# Substitutions in a minibinder against a penicillin-binding C-terminal domain

The target is a penicillin-binding C-terminal domain-containing protein from Candidatus Rokubacteria bacterium.

Target sequence: MGTVSPLDRDRARARLAPERQPRPSRLTVTIEQAETLIRLRVNGARTPTRLYLYVDGDLADMWVDVEASYDASNGRLAPGRHAVTARAVDALGRWAGASTIVER

Starting minibinder sequence: NFHIDQLLEFIDEVVEDLKEEEDSLKFIVTVKEKDSNEPTTKRLSKKEAIEYIKEHPDAESQKVTIIDKDGDEETFSFTRSQ

All structures and binding outcomes described here are computational predictions, not measurements.

## The aromatic patch and the strand beside it

Phe10Ile/Phe76Leu scores far below the starting design, which serves as the template until a variant surpasses it. In the template, Phe10 on the binder's first helix rests on target Trp95, while Phe76 on its fourth strand covers target Thr85, Trp95 and Gly97 through Ser99. The variant has no reliably predicted binding mode. Smaller side chains may leave this patch underfilled, though neither substitution is isolated.

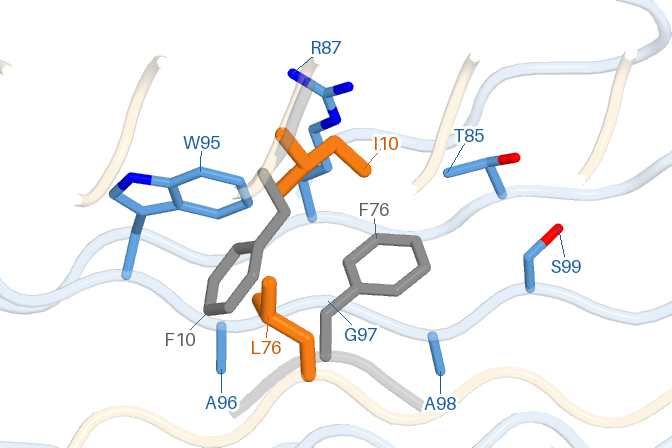
Phe10Ile/Phe76Leu laid onto the earlier design's pose near target Thr85, Trp95 and Gly97 through Ser99, with old side chains gray, new ones orange and target residues blue. These views use one predicted model apiece and draw its polar contacts as dashes; the description keeps to bonds found in a majority of the models.

Phe76Tyr scores about level with the template and is not kept. Tyrosine covers much the same surface, losing contact with target Trp95 but adding a hydrogen bond to target Ser99. The site appears to tolerate the hydroxyl without rewarding it.

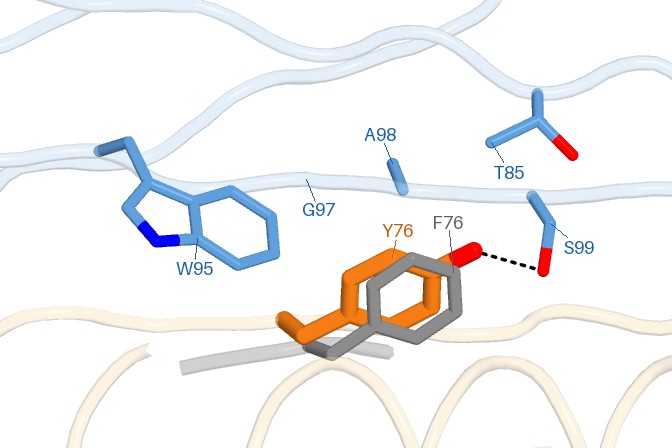
Phe76Tyr with target Thr85, Trp95 and Gly97 through Ser99.

Glu74Met scores far above the template and replaces it. On the fourth strand, glutamate packs against target Arg94 alone, whereas methionine reaches Trp95 as well. A flexible, nonpolar chain probably suits the indole ring and the arginine's hydrocarbon stem better than a carboxylate does. Elsewhere, binder Phe10 gains contact with target Ala96, binder Asp17 hydrogen-bonds to Trp95, and binder Glu73 pairs its backbone with target Ser25.

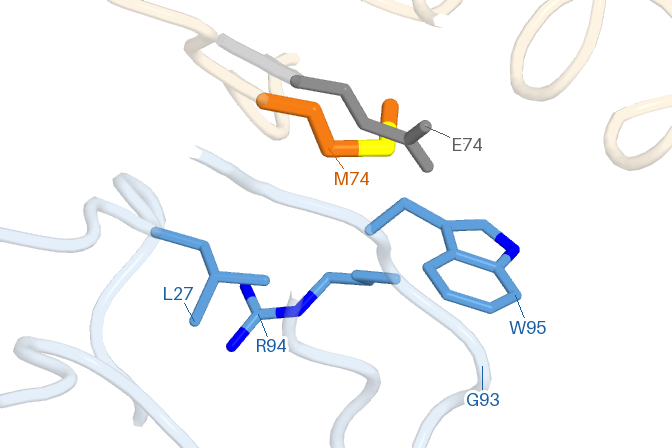
Glu74Met with target Leu27, Arg94 and Trp95.

With Asp17Ala, the design scores roughly even with the template, which stays in place. The first helix loses its hydrogen bond to target Trp95, while binder Val14 comes to rest against that ring. Either the bond contributes little or the packing compensates for it.

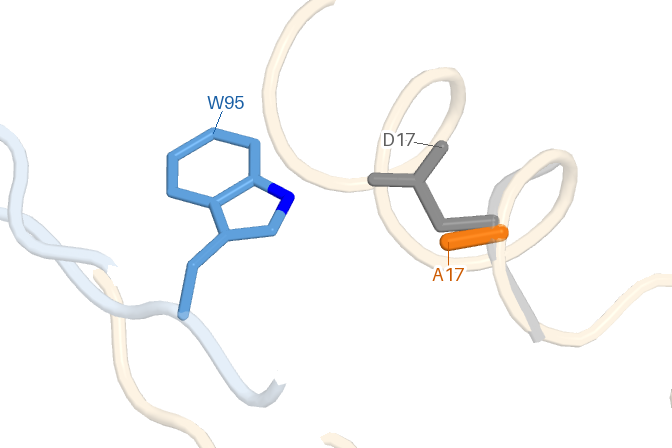
Asp17Ala with target Trp95.

Phe78Ile scores below the template. Near the end of the fourth strand, phenylalanine lies across target Ser99 and Thr100, but isoleucine only grazes Ser99. Binder His3 gains contacts with Ser99 and binder Gln6 loses its hydrogen bond to target Thr85, suggesting that the helix shifts around the smaller residue.

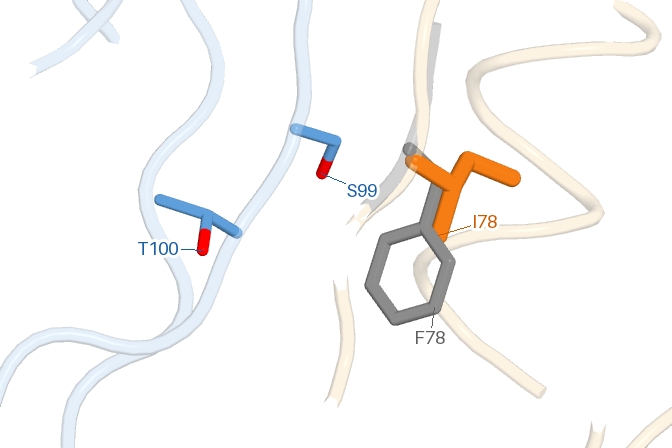
Phe78Ile with target Ser99 and Thr100.

The Met74Asp variant scores far below the template. Aspartate still touches target Trp95 and hydrogen-bonds to its backbone, but it gives up the packing on Arg94. Binder Glu73 also loses its backbone bonds to target Ser25 and Leu27 and its packing on Arg26. A short, charged residue seems unable to hold this end of the strand in position.

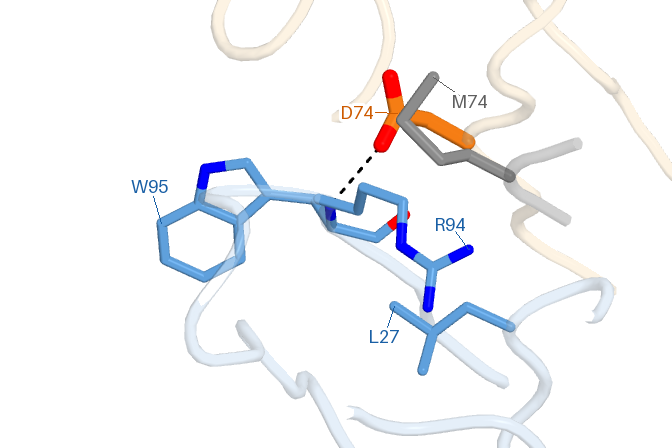
Met74Asp with target Leu27, Arg94 and Trp95.

For Phe78Leu, the design scores well below the template, a large drop. Leucine keeps contact with target Ser99 but not Thr100, and binder His3 moves against both. Together with the isoleucine result, this suggests that the site needs the reach of a flat ring. The contacts do not explain why leucine fares worse than isoleucine.

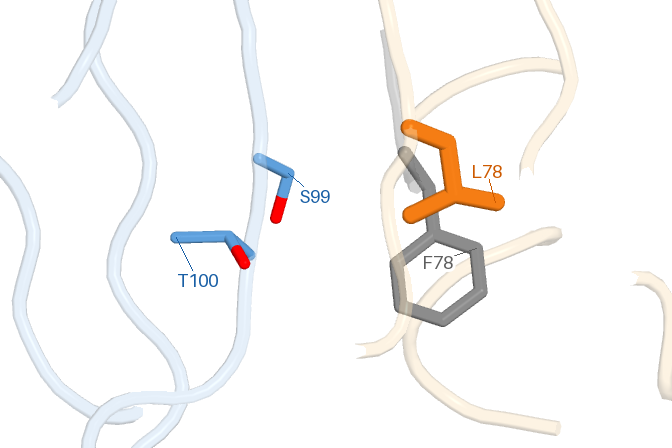
Phe78Leu with target Ser99 and Thr100.

Gly71Asp/Phe76Val scores far below the template. Gly71 originally just brushes target Ser25, and Phe76 spans target Thr85 and Gly97 through Ser99. The prediction settles on no dependable placement for the variant. Losing the ring is a plausible cause, as in the earlier variant with Leu76, but replacing a flexible glycine could also contribute.

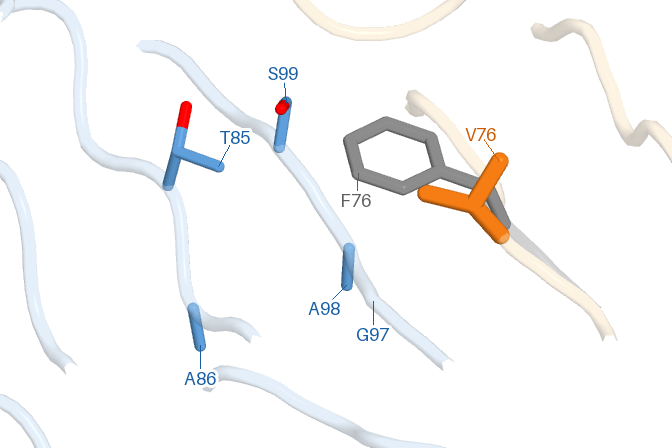
Phe76Val with target Thr85 and Gly97 through Ser99.

## The arginines and the strand pairing

Gln6Ser/Asp72Ile scores below the template. On the helix, glutamine hydrogen-bonds to target Thr85 and Arg87, which the shorter serine only skims. On the strand, isoleucine preserves the packing on target Arg94 but cannot form aspartate's salt bridges to Arg23 and Arg94. Either loss of polar contacts could account for the decline.

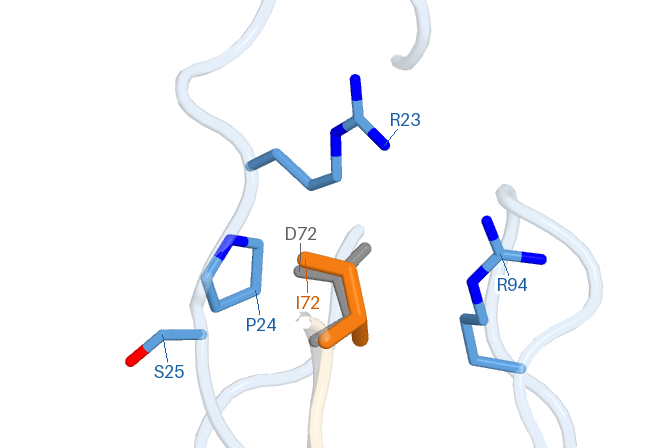
Asp72Ile with target Arg23, Pro24, Ser25 and Arg94.

A design carrying Met74Ser scores far below the template. Serine makes only marginal contact with target Trp95 and does not pack on Arg94. Binder Phe10 loses target Ala96, and binder Glu73 loses its contacts with target Ser25 and Arg26. Since serine is neutral, removing the original charge is evidently insufficient, and methionine's nonpolar bulk probably matters.

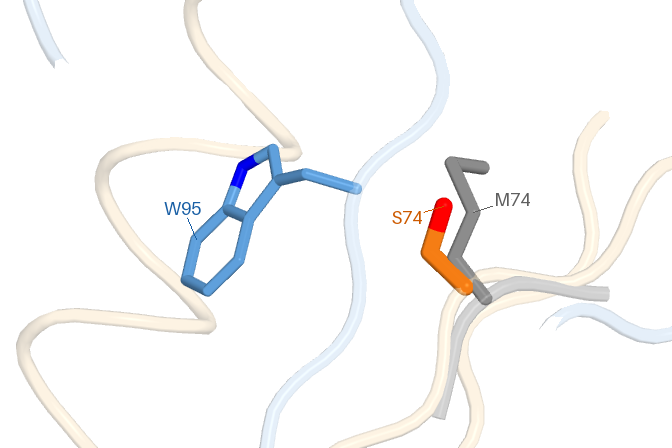
Met74Ser with target Trp95, the old binder laid onto the new pose.

Glu13Ile/Ser77Gly also scores far below the template. Position 13 on the helix trades a salt bridge to target Arg87 for packing on Trp95. Gly77 retains the backbone bonds to target Gly97 and Ser99, but its neighbor Phe78 loses target Thr100. Glycine may loosen the strand, and β-branched isoleucine is less suited to a helix, but the two effects cannot be separated.

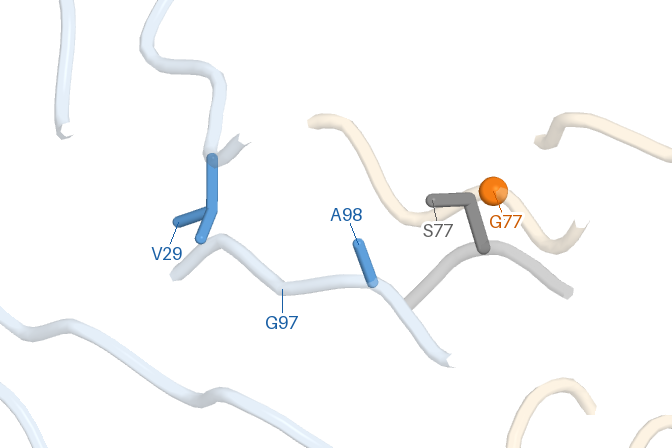
Ser77Gly with target Val29, Gly97 and Ala98.

The pair Phe2His/Glu73Asp scores far below the template. At the start of the helix, histidine retains little of phenylalanine's packing on target Ala83. Asp73 packs on target Arg26 and forms a salt bridge with it, yet lacks glutamate's backbone bonds to Ser25 and Leu27. Binder Thr75 loses its bond to Leu27 too. New charge pairs, including binder Asp17 with target Arg11, apparently do not offset these losses.

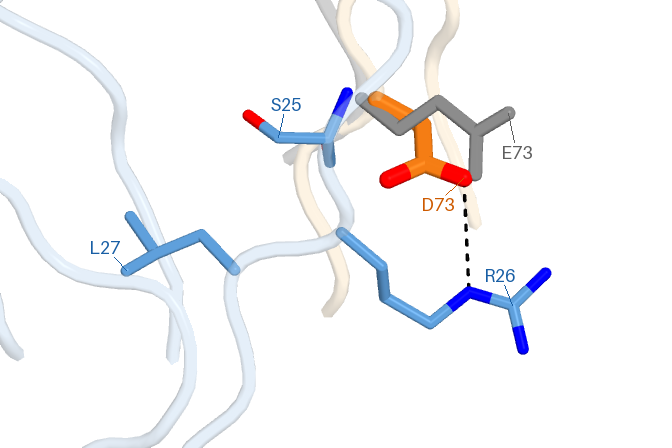
Glu73Asp with target Ser25, Arg26 and Leu27.

With Asp72Val/Glu73Leu, the design again scores far below the template. Val72 still rests on target Arg94, but the salt bridges to Arg23 and Arg94 disappear. Leu73 has no persistent target contact, and the backbone bonds from binder positions 73 and 75 to the target's Ser25–Leu27 segment are gone. Two nonpolar residues seem a poor match for this positively charged surface.

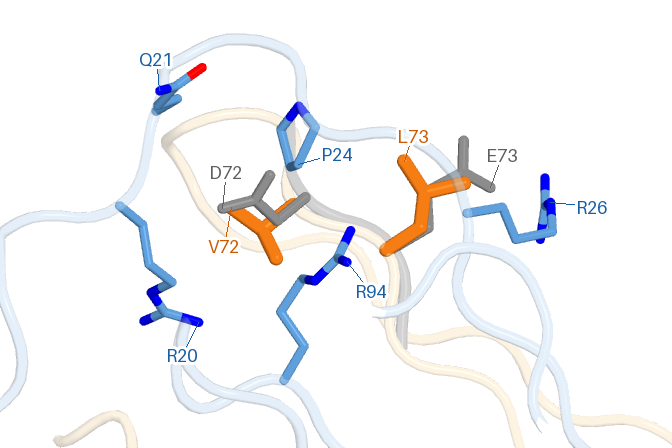
Asp72Val/Glu73Leu with target Pro24, Arg26 and Arg94, the old binder laid onto the new pose.

## The helix face and the adjoining strand

Phe2Ile/Phe76Tyr scores below the template. Ile2 keeps contact with target Ala83 and adds Asp56, while Tyr76 again hydrogen-bonds to target Ser99. Binder Arg80 also approaches target Arg81, a potentially repulsive pairing. Tyr76 alone makes little difference in the starting design, so Ile2 is the likelier cause, although the template has since changed.

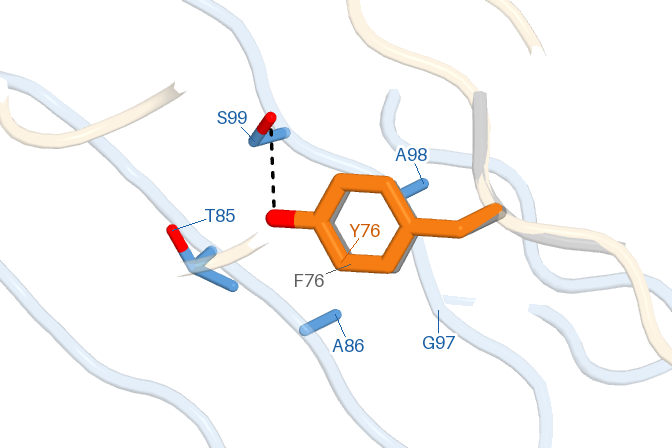
Phe76Tyr with target Thr85 and Gly97 through Ser99.

Glu9Gln scores on a par with the template and is not retained. The helix glutamate forms a salt bridge with target Arg87, whereas the neutral amide makes only glancing contact. This charge pair therefore appears dispensable.

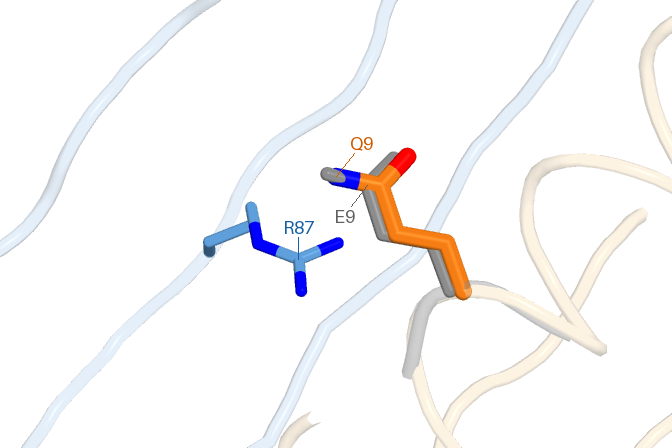
Glu9Gln with target Arg87.

Asp5Asn/Glu13Leu scores above the template, and both substitutions are carried forward. Position 5 on the helix has no lasting target contact before or after. Leu13 exchanges the salt bridge to target Arg87 for packing on Trp95. Isoleucine makes the same exchange in the unfavorable variant with Gly77, so this contact alone does not determine the outcome. Leucine's greater preference for helices may help, though a contribution from Asn5 cannot be excluded.

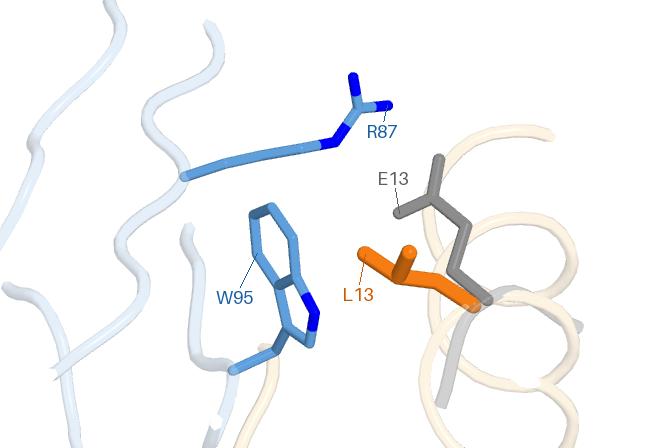
Glu13Leu with target Arg87 and Trp95.

Against this template, Phe2Tyr/Phe78Leu scores below. Tyr2 preserves the packing on target Ala83 and adds a hydrogen bond to Thr85. Leu78 loses target Thr100 and only brushes Ser99. The decline agrees with both earlier replacements of Phe78 and leaves the effect of Tyr2 unresolved.

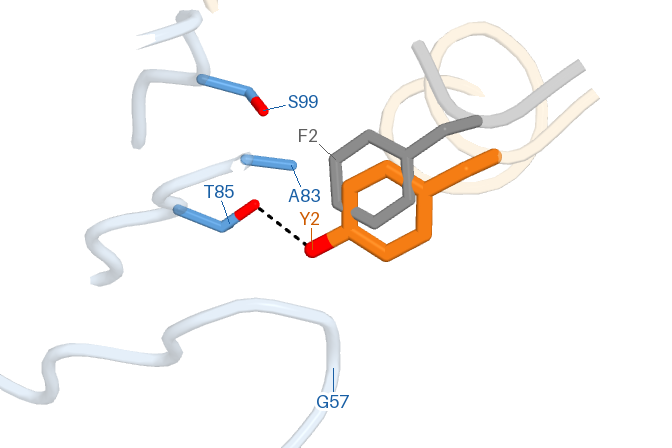
Phe2Tyr with target Ala83, Thr85 and Ser99.

Glu73Asp/Met74Trp scores below the template. Trp74 contacts target Arg94 and Trp95 as methionine does, but binder Asp17 loses its bond to Trp95 and binder Asp72 loses hold of Arg94. Asp73 keeps the salt bridge to target Arg26 while again forfeiting the backbone bonds to Ser25 and Leu27. The shorter acid, the bulkier ring or both may displace the strand.

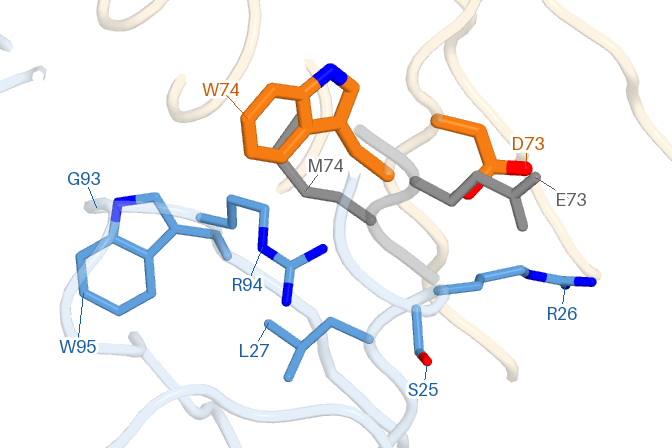
Glu73Asp/Met74Trp with target Ser25 through Leu27, Arg94 and Trp95.

Glu9Gly/Thr75Glu scores above the template and takes its place. Gly9 gives up the salt bridge to target Arg87, which the Glu9Gln result suggests is expendable. Glu75 keeps threonine's backbone bonds to target Leu27 and Gly97, and its longer, acidic side chain adds a salt bridge to Arg26 and packing on Thr28. These contacts are a plausible source of the gain, although neither substitution is tested alone.

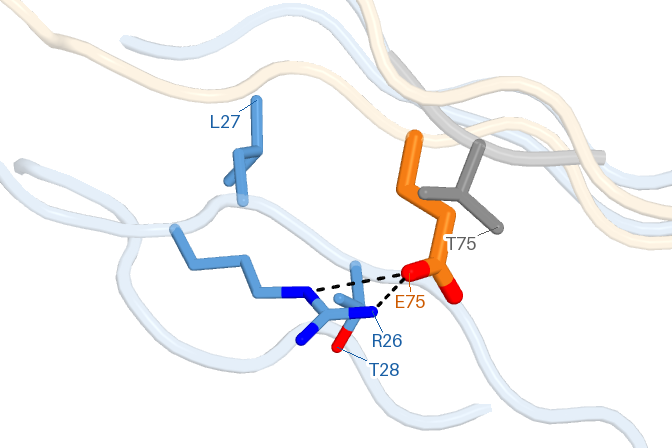
Thr75Glu with target Arg26, Leu27 and Thr28.

## What the target wants from a binder

The best design overall carries Asp5Asn/Glu9Gly/Glu13Leu/Glu74Met/Thr75Glu. It scores far above the starting design, and its interface is predicted with confidence.

Final minibinder sequence: NFHINQLLGFIDLVVEDLKEEEDSLKFIVTVKEKDSNEPTTKRLSKKEAIEYIKEHPDAESQKVTIIDKDGDEMEFSFTRSQ

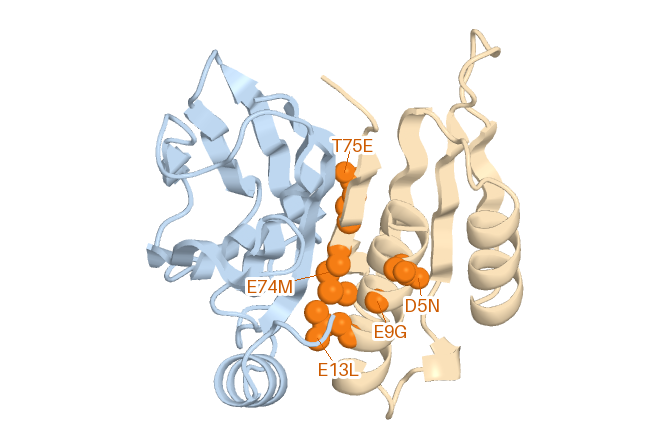
The final complex, with the target pale blue, the binder pale orange and side chains that differ from the start as orange spheres.

The predictions favor a binder strand that pairs its backbone with two target segments, Ser25–Leu27 and Gly97–Ser99, through positions 73, 75, 77 and 79. The clearest side-chain preference is a long, nonpolar residue at binder position 74, where methionine lies against target Arg94 and Trp95. Aromatic rings are favored at 76, where phenylalanine or tyrosine covers target Thr85 and Gly97 through Ser99, and at 78, over Ser99 and Thr100.

Evidence from paired substitutions, which is less certain, favors acids facing the target's arginines: Asp72 toward Arg94, and Glu73 and Glu75 toward Arg26. It likewise supports Phe10 and Leu13 on the binder's helix around target Trp95, Phe2 against Ala83, and Gln6 bonded to Thr85 and Arg87. The polar contacts of binder Glu9 and Asp17 appear optional.

The predictions disfavor short polar residues at binder position 74 and aliphatic replacements for Phe78. More tentatively, they argue against removing the rings at 2, 10 and 76, making 72 or 73 nonpolar, shortening Glu73, and placing glycine at 77 within the paired strand.